The target was a DUF6731 family protein from Bacteroides.

Target sequence: MVNKKVTCYSVNIPESMDFVQLLLDNEESSLKPFVLDQYRTIELKYTQIQKNGSIVGLFVTTSRKNIPPAHKPGNGDDYTALPLDDGQGLAYPNVFLYDPQFKVLYLETNRMGVSPSKICAYFEARAIRDSIPTFWIEISPLLKKRRMKELKTW

Starting minibinder sequence: MTKEELIRRLAEFQLALAESEDFKEIYGEDSEYAKKLEDFRKTMEEDPSNIVEHFREYFGDVFPDEFFED

Co-folded model of the target and the binder:
Amino acid sequence: MVNKKVTCYSVNIPESMDFVQLLLDNEESSLKPFVLDQYRTIELKYTQIQKNGSIVGLFVTTSRKNIPPAHKPGNGDDYTALPLDDGQGLAYPNVFLYDPQFKVLYLETNRMGVSPSKICAYFEARAIRDSIPTFWIEISPLLKKRRMKELKTW
Amino acid sequence: MTKEELIRRLAEFQLALAESEDFKEIYGEDSEYAKKLEDFRKTMEEDPSNIVEHFREYFGDVFPDEFFED
């Protein structure tokens, strides 16, 4: 079995804003897919708040580009298209955990899914649609010397 | 996605988190969450075929009750 890999990132947004609220927003804007390009969309789905305040959920990338054919080994050159309906594509999820105490995002690594920059683009597009011009977001690798912060505040 | 598939993905994520050095350093190995993850990991080593039921046993109290209802 191939083990899944989790990568950790710091999340920075304006101090007056709360990333937990962005993740838990169940209004129509948070449910609306972000069109990355003519072939791909990104959705934020299945968010749940845990008892410790952390948020789990999925980013789901749906792609309609380069869909591989189906093939049964040993059947010569018989390759058939996957039976996808209009508007369907292949879905590539990334599971995540956000810890608001440390402002750290633990993200399942999936090359076909989202990267930190695509997550930033997702929330930036949401902010534009919701007319929040002061919004910005940075998601960057966790720096080792900064995680030596020993005190919990709050 | 089916609820069972979602649970399986969440369980696999928890196993990956249990092995993350960054997670262990941030939360500490003695935290309640880190201990739960380590116990879950050990259970999965002993019985890898029942991931959904083990997830319910270890993380069922973390989610609202309706999350596990069909």

Nothing was measured in the lab, so every structure and outcome here is a computational prediction.

The first mutant, F13W/D22V, modelled in complex with the target, was seemingly a far weaker binder. In the parent sequence, F13 on helix 1 lay against the target's strands at V6, V95, F96, L97, Y106 and E108, while D22 on helix 2 formed salt bridges to target K144 and R147. Tryptophan may have been too bulky and valine cannot pair with a charge, but the mutant could not be placed reliably, and neither effect was isolated.

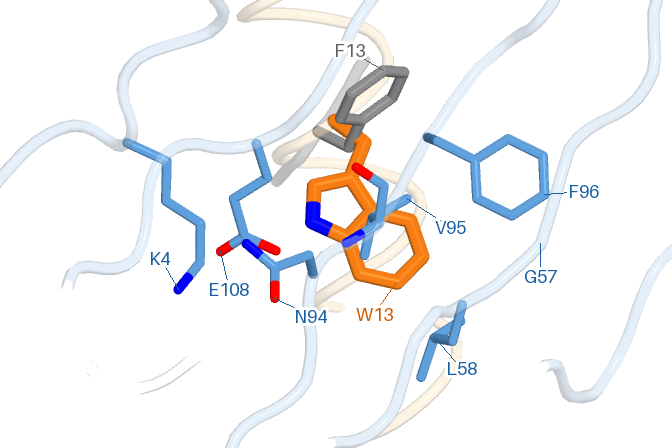
F13W laid onto the earlier design's pose near target V95, F96 and E108, with the old side chain gray, the new one orange and target residues blue. The close-ups each come from a single predicted structure, whose polar contacts are dashed; the discussion ignores those that don't recur across predictions.

With L6Q swapped in, the binder ended up far weaker in prediction, with no dependable docking position. L6, on helix 1, had rested on target Y46 and L58. In this background, the binder apparently could not spare that greasy contact for a polar amide.

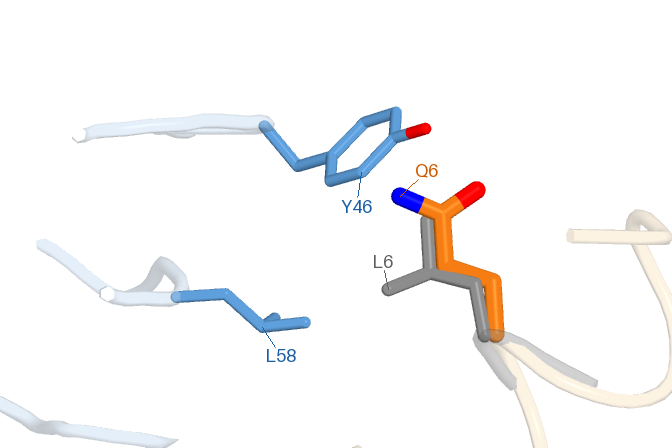
L6Q laid onto the earlier design's pose beside target Y46 and L58.

In simulations of the complex, F13S/L17M bound far less favorably than the parent sequence, and its placement was uncertain. Serine would leave most of the space under the F13 ring empty, probably a serious cost, although L17, a turn further along and against target Y106, changed too.

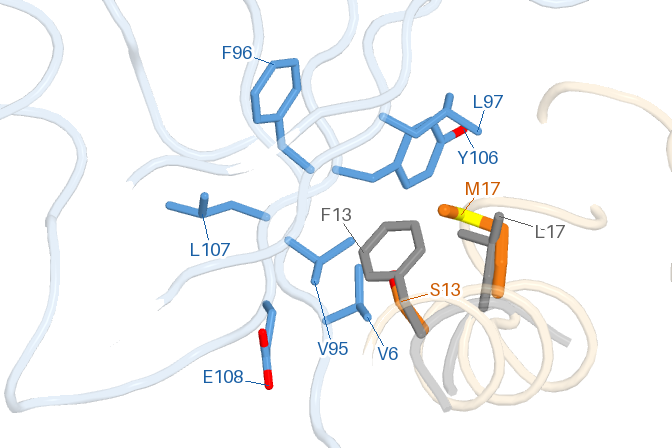
F13S/L17M with target V6, V95, F96, L97 and Y106.

In the I26F mutant, the predicted association was weaker than in the parent sequence. The new ring on helix 2 still met target F102, V104 and L142 but no longer reached R147. The binder's D22 also lost its salt bridge to target K144, and its Y27 left target Y106, suggesting that the larger side chain unsettled its neighbors.

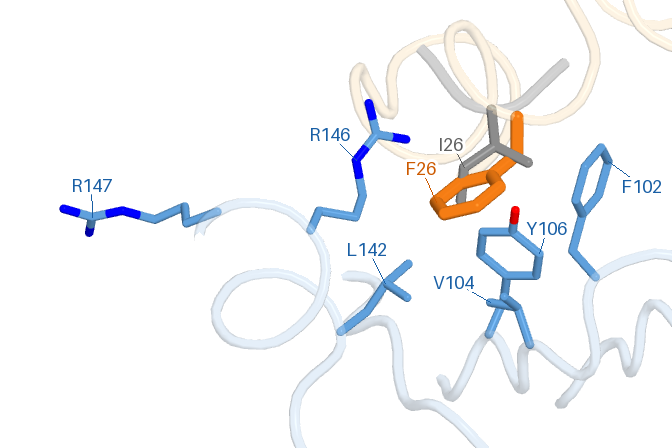
I26F among target F102, V104, L142 and R147.

Introducing D22F/F63A left a binder expected to be far weaker, with no trustworthy model of the complex. It removed both the acid facing target K144 and R147 and a ring, in the binder's C-terminal loop, that covered target Q48 and V56. Either loss could have mattered.

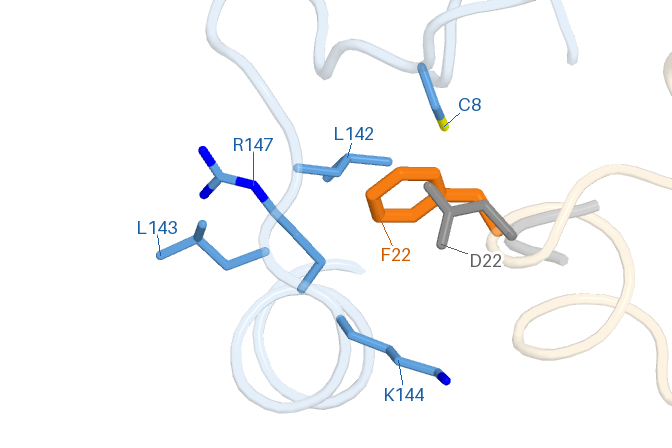
D22F near target C8, L142, K144 and R147.

For V52N, the computed result was a gain in binding, and this mutant became the parent sequence. Position 52, on helix 4, made no lasting contact with the target as either residue, and the binder's D22 actually lost its salt bridge to target K144. The contacts did not explain the gain.

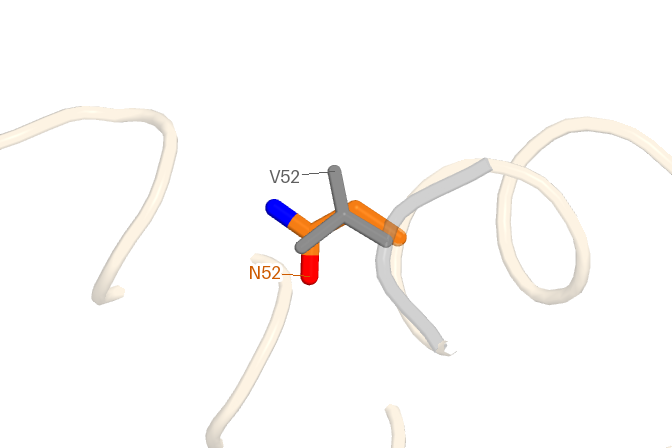
V52N, with no target residue close enough to be drawn.

The F13M/S20F mutant appeared to be a much weaker binder when modelled, and found no convincing position on the target. Methionine is hydrophobic but lacks the flat face of F13, while phenylalanine added bulk to a loop where S20 had only grazed target C8. Their effects could not be separated.

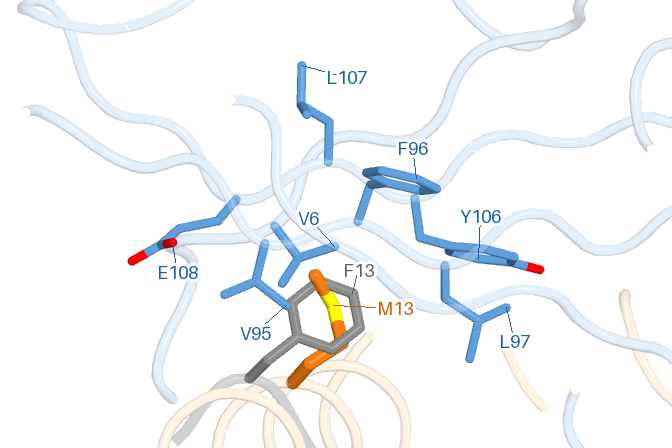
F13M with target V6, V95, F96, L97 and Y106.

With D65I in place, the binder came out weaker in prediction. Neither side chain at this loop position held on to the target, but the binder's L10 and F63 both lost target V56, and its F67 lost target Q48. Binder Q14 gained a hydrogen bond to target Q50, evidently too little to compensate. The aspartate may have helped shape the C-terminal loop.

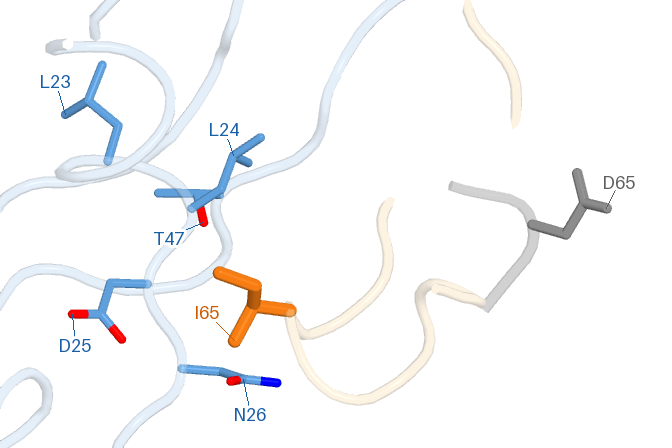
D65I, with the old binder laid onto the new pose, near target L23, D25, N26 and T47.

Simulated with the target, F13Y/E25G bound much less favorably than the parent sequence, and its orientation was unresolved. Tyrosine would push a hydroxyl into a largely hydrophobic site. Glycine, meanwhile, removed a side chain that leaned on target K145 and may have loosened helix 2, so the hydroxyl was not necessarily responsible.

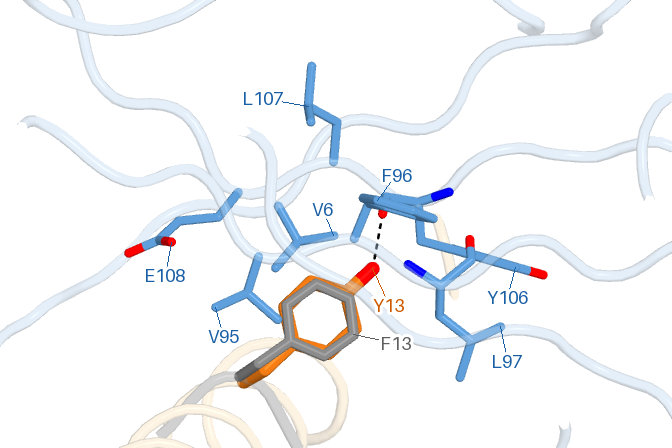
F13Y with target V6, V95, F96, Y106 and E108.

In F13I/P64V, the modelled association was far weaker than in the parent sequence. The binder shifted, and I13 kept target V6, V95 and F96 but missed L97, Y106 and E108. Its V64 met target Y46, whereas the proline had brushed Q48 and I49. A short, branched side chain seemed unable to span the site as phenylalanine did, though losing the rigid proline may have contributed.

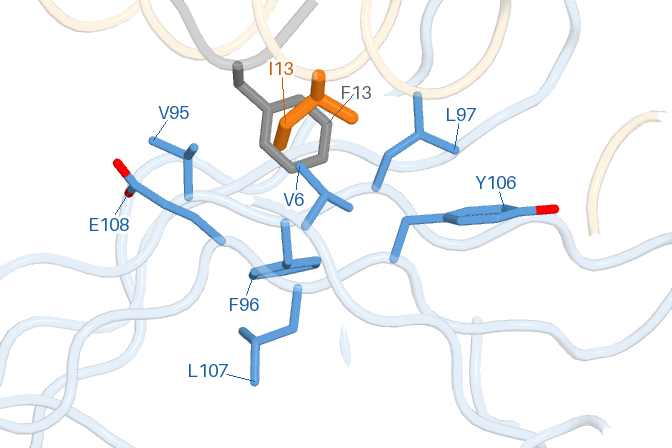
F13I with target V6, V95, F96, L97 and Y106.

Swapping in Y27H/V62D gave a binder predicted to be stronger, and both mutations were carried forward. On helix 2, H27 preserved the tyrosine's hydrogen bond to target D99, added one to Y106 and also touched F102. D62, on helix 4, stayed against target Q50, though without the valine's backbone hydrogen bond to K51. The compact, polar imidazole looked well suited to its site, but neither mutation was tested alone.

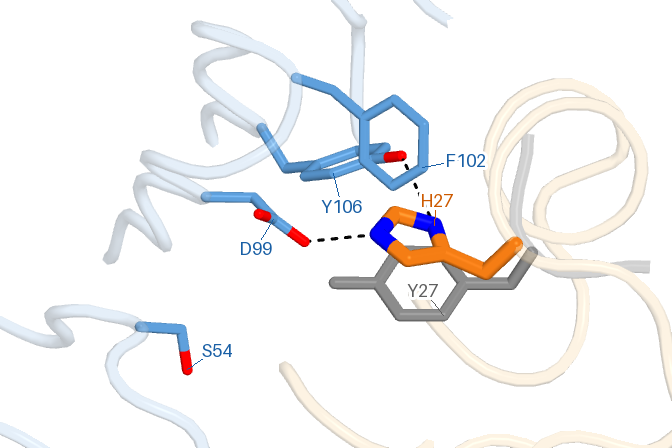
Y27H beside target D99, F102 and Y106.

For L17M, the calculation showed a loss of binding relative to the parent sequence. Methionine kept the contact with target Y106 and extended to L97, but the binder's F13 lost target E108. The longer, more flexible chain may have disturbed the seating of that ring, so a wider reach did not mean a better fit.

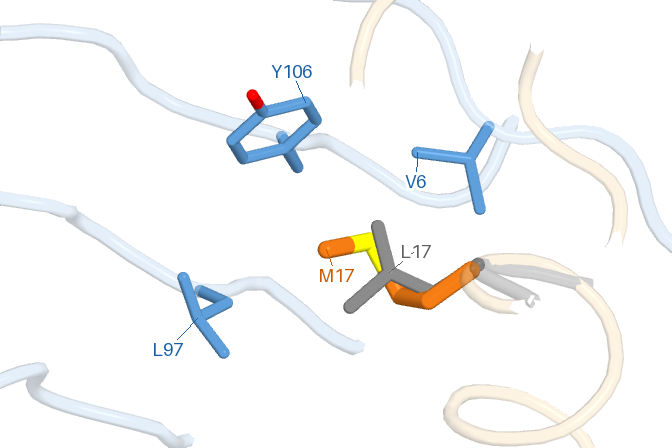
L17M near target V6, L97 and Y106.

The L15A mutant, modelled in the complex, seemed no different as a binder and was not kept. Neither residue at this helix 1 position engaged the target steadily. Small rearrangements elsewhere apparently balanced out: binder F13 gained target L107, for example, while binder H27 lost its hydrogen bond to target Y106.

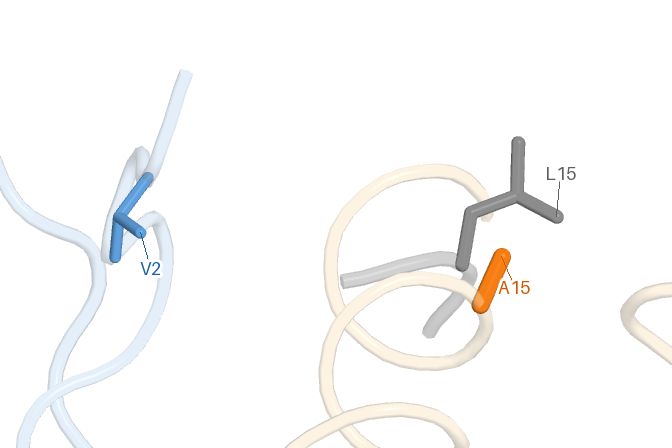
L15A near target V2.

With L6Q/Y33F swapped in, the binder ended up stronger in prediction and became the parent sequence. Q6 kept target Y46 but lost L58. F33, on helix 3, stayed on target L97 and gave up the tyrosine's hydrogen bond to Q50, which the binder's Q14 now made instead. Binder E32 also formed a salt bridge to target K51, and binder R9 moved away from the like charge of target K4.

L6Q alone had fared very badly in the starting design, so its effect evidently depended on context. Y33F may have outweighed it, or the mutations adopted in between may have made the leucine dispensable.

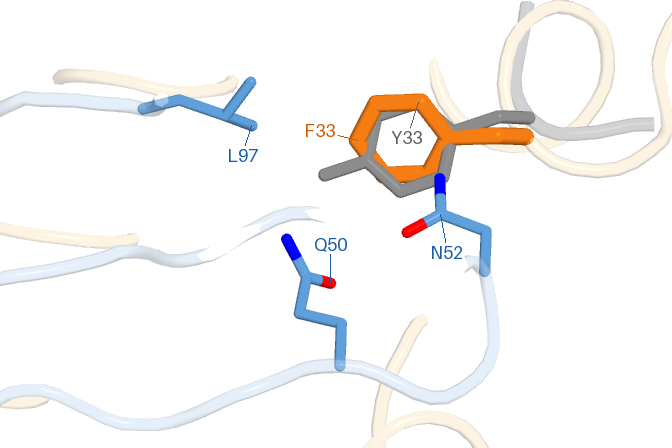
Y33F beside target Q50, N52 and L97.

In simulations, Q14Y/A18I bound about as favorably as the parent sequence, which was retained. On helix 1, Y14 kept the hydrogen bond to target Q50 and added contact with L97, while position 18 stayed clear of the target. The binder's H27 lost its packing against target D99, F102 and Y106, perhaps cancelling any benefit.

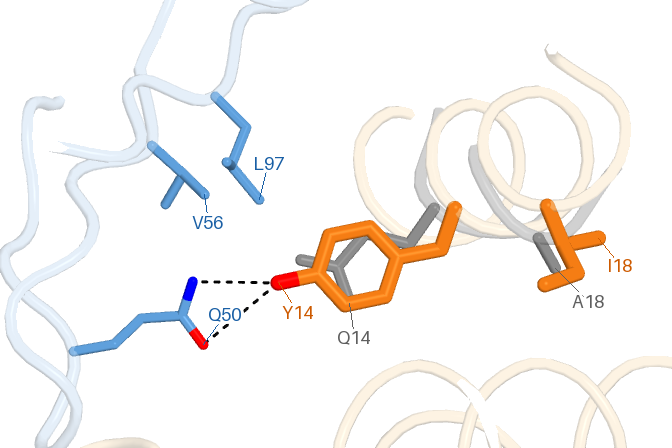
Q14Y/A18I with target Q50, V56 and L97.

In Q14Y/D70N, the predicted association was about as strong as in the parent sequence, and again nothing was adopted. Y14 hydrogen-bonded to target Q50 and lay against V56 and L97, while the terminal residue 70 had no stable partner in either form. Binder I26 lost target V104, and binder E32 lost its salt bridge to target K51. With either accompanying mutation, the ring's extra contact brought no net gain.

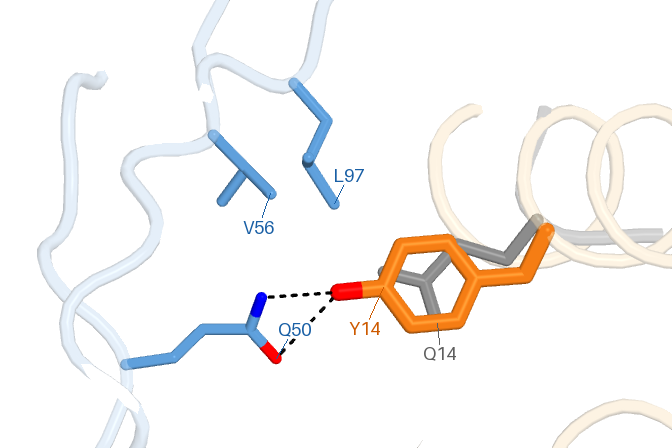
Q14Y with target Q50, V56 and L97.

Introducing K24R left a binder expected to be about equally good, and the parent sequence stood. This exchange kept the positive charge at a helix 2 position that made no persistent contact with the target, so there was probably little for it to alter.

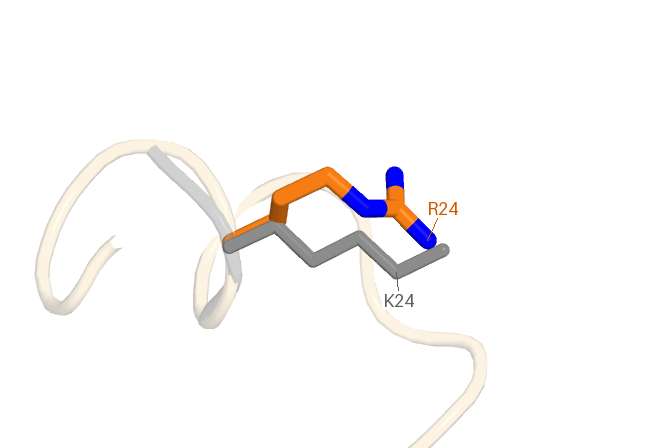
K24R, with no target residue close enough to be drawn.

The best design overall carried L6Q/Y27H/Y33F/V52N/V62D. It was predicted to bind far better than the starting design, with a confidently modelled interface.

Final sequence: MTKEEQIRRLAEFQLALAESEDFKEIHGEDSEFAKKLEDFRKTMEEDPSNINEHFREYFGDDFPDEFFED

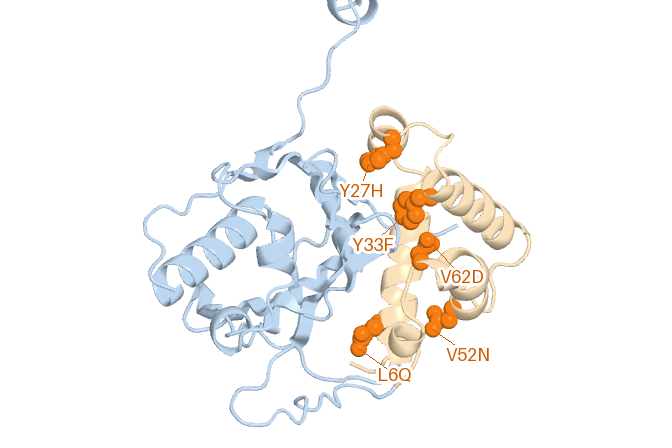
The whole final complex, with the target pale blue, the binder pale orange and the side chains that differ from the start as orange spheres.

The predictions favored a binder centered on phenylalanine at position 13, lying across the target's strands from V6 to V95, F96, L97 and Y106. Every mutant that replaced it fared far worse, although each carried a second mutation. Around it, the models preferred leucine to methionine at 17, against target Y106, and isoleucine to phenylalanine at 26, against target F102, V104 and L142.

At the edges, the favored design matched polar groups to the target: histidine at 27 for D99 and Y106, a hydrogen-bonding side chain at 14 for Q50, and acids at 12, 22 and 32 for K4, K144 and K51. Phenylalanines at 33, 63 and 67 covered target L97, V56 and Q48. D62 came in alongside H27, and its backbone was hydrogen-bonded to target K51 in the final model. Glutamine at 6, against target Y46, was accepted only in the later background with F33.

The predictions argued against reshaping the hydrophobic center, and cautioned against hydrophobic replacements for D22 or D65. Positions 15 and 24 tolerated the changes tried, but asparagine was preferred at 52 and aspartate at 65, so even residues without a steady target contact could affect predicted binding.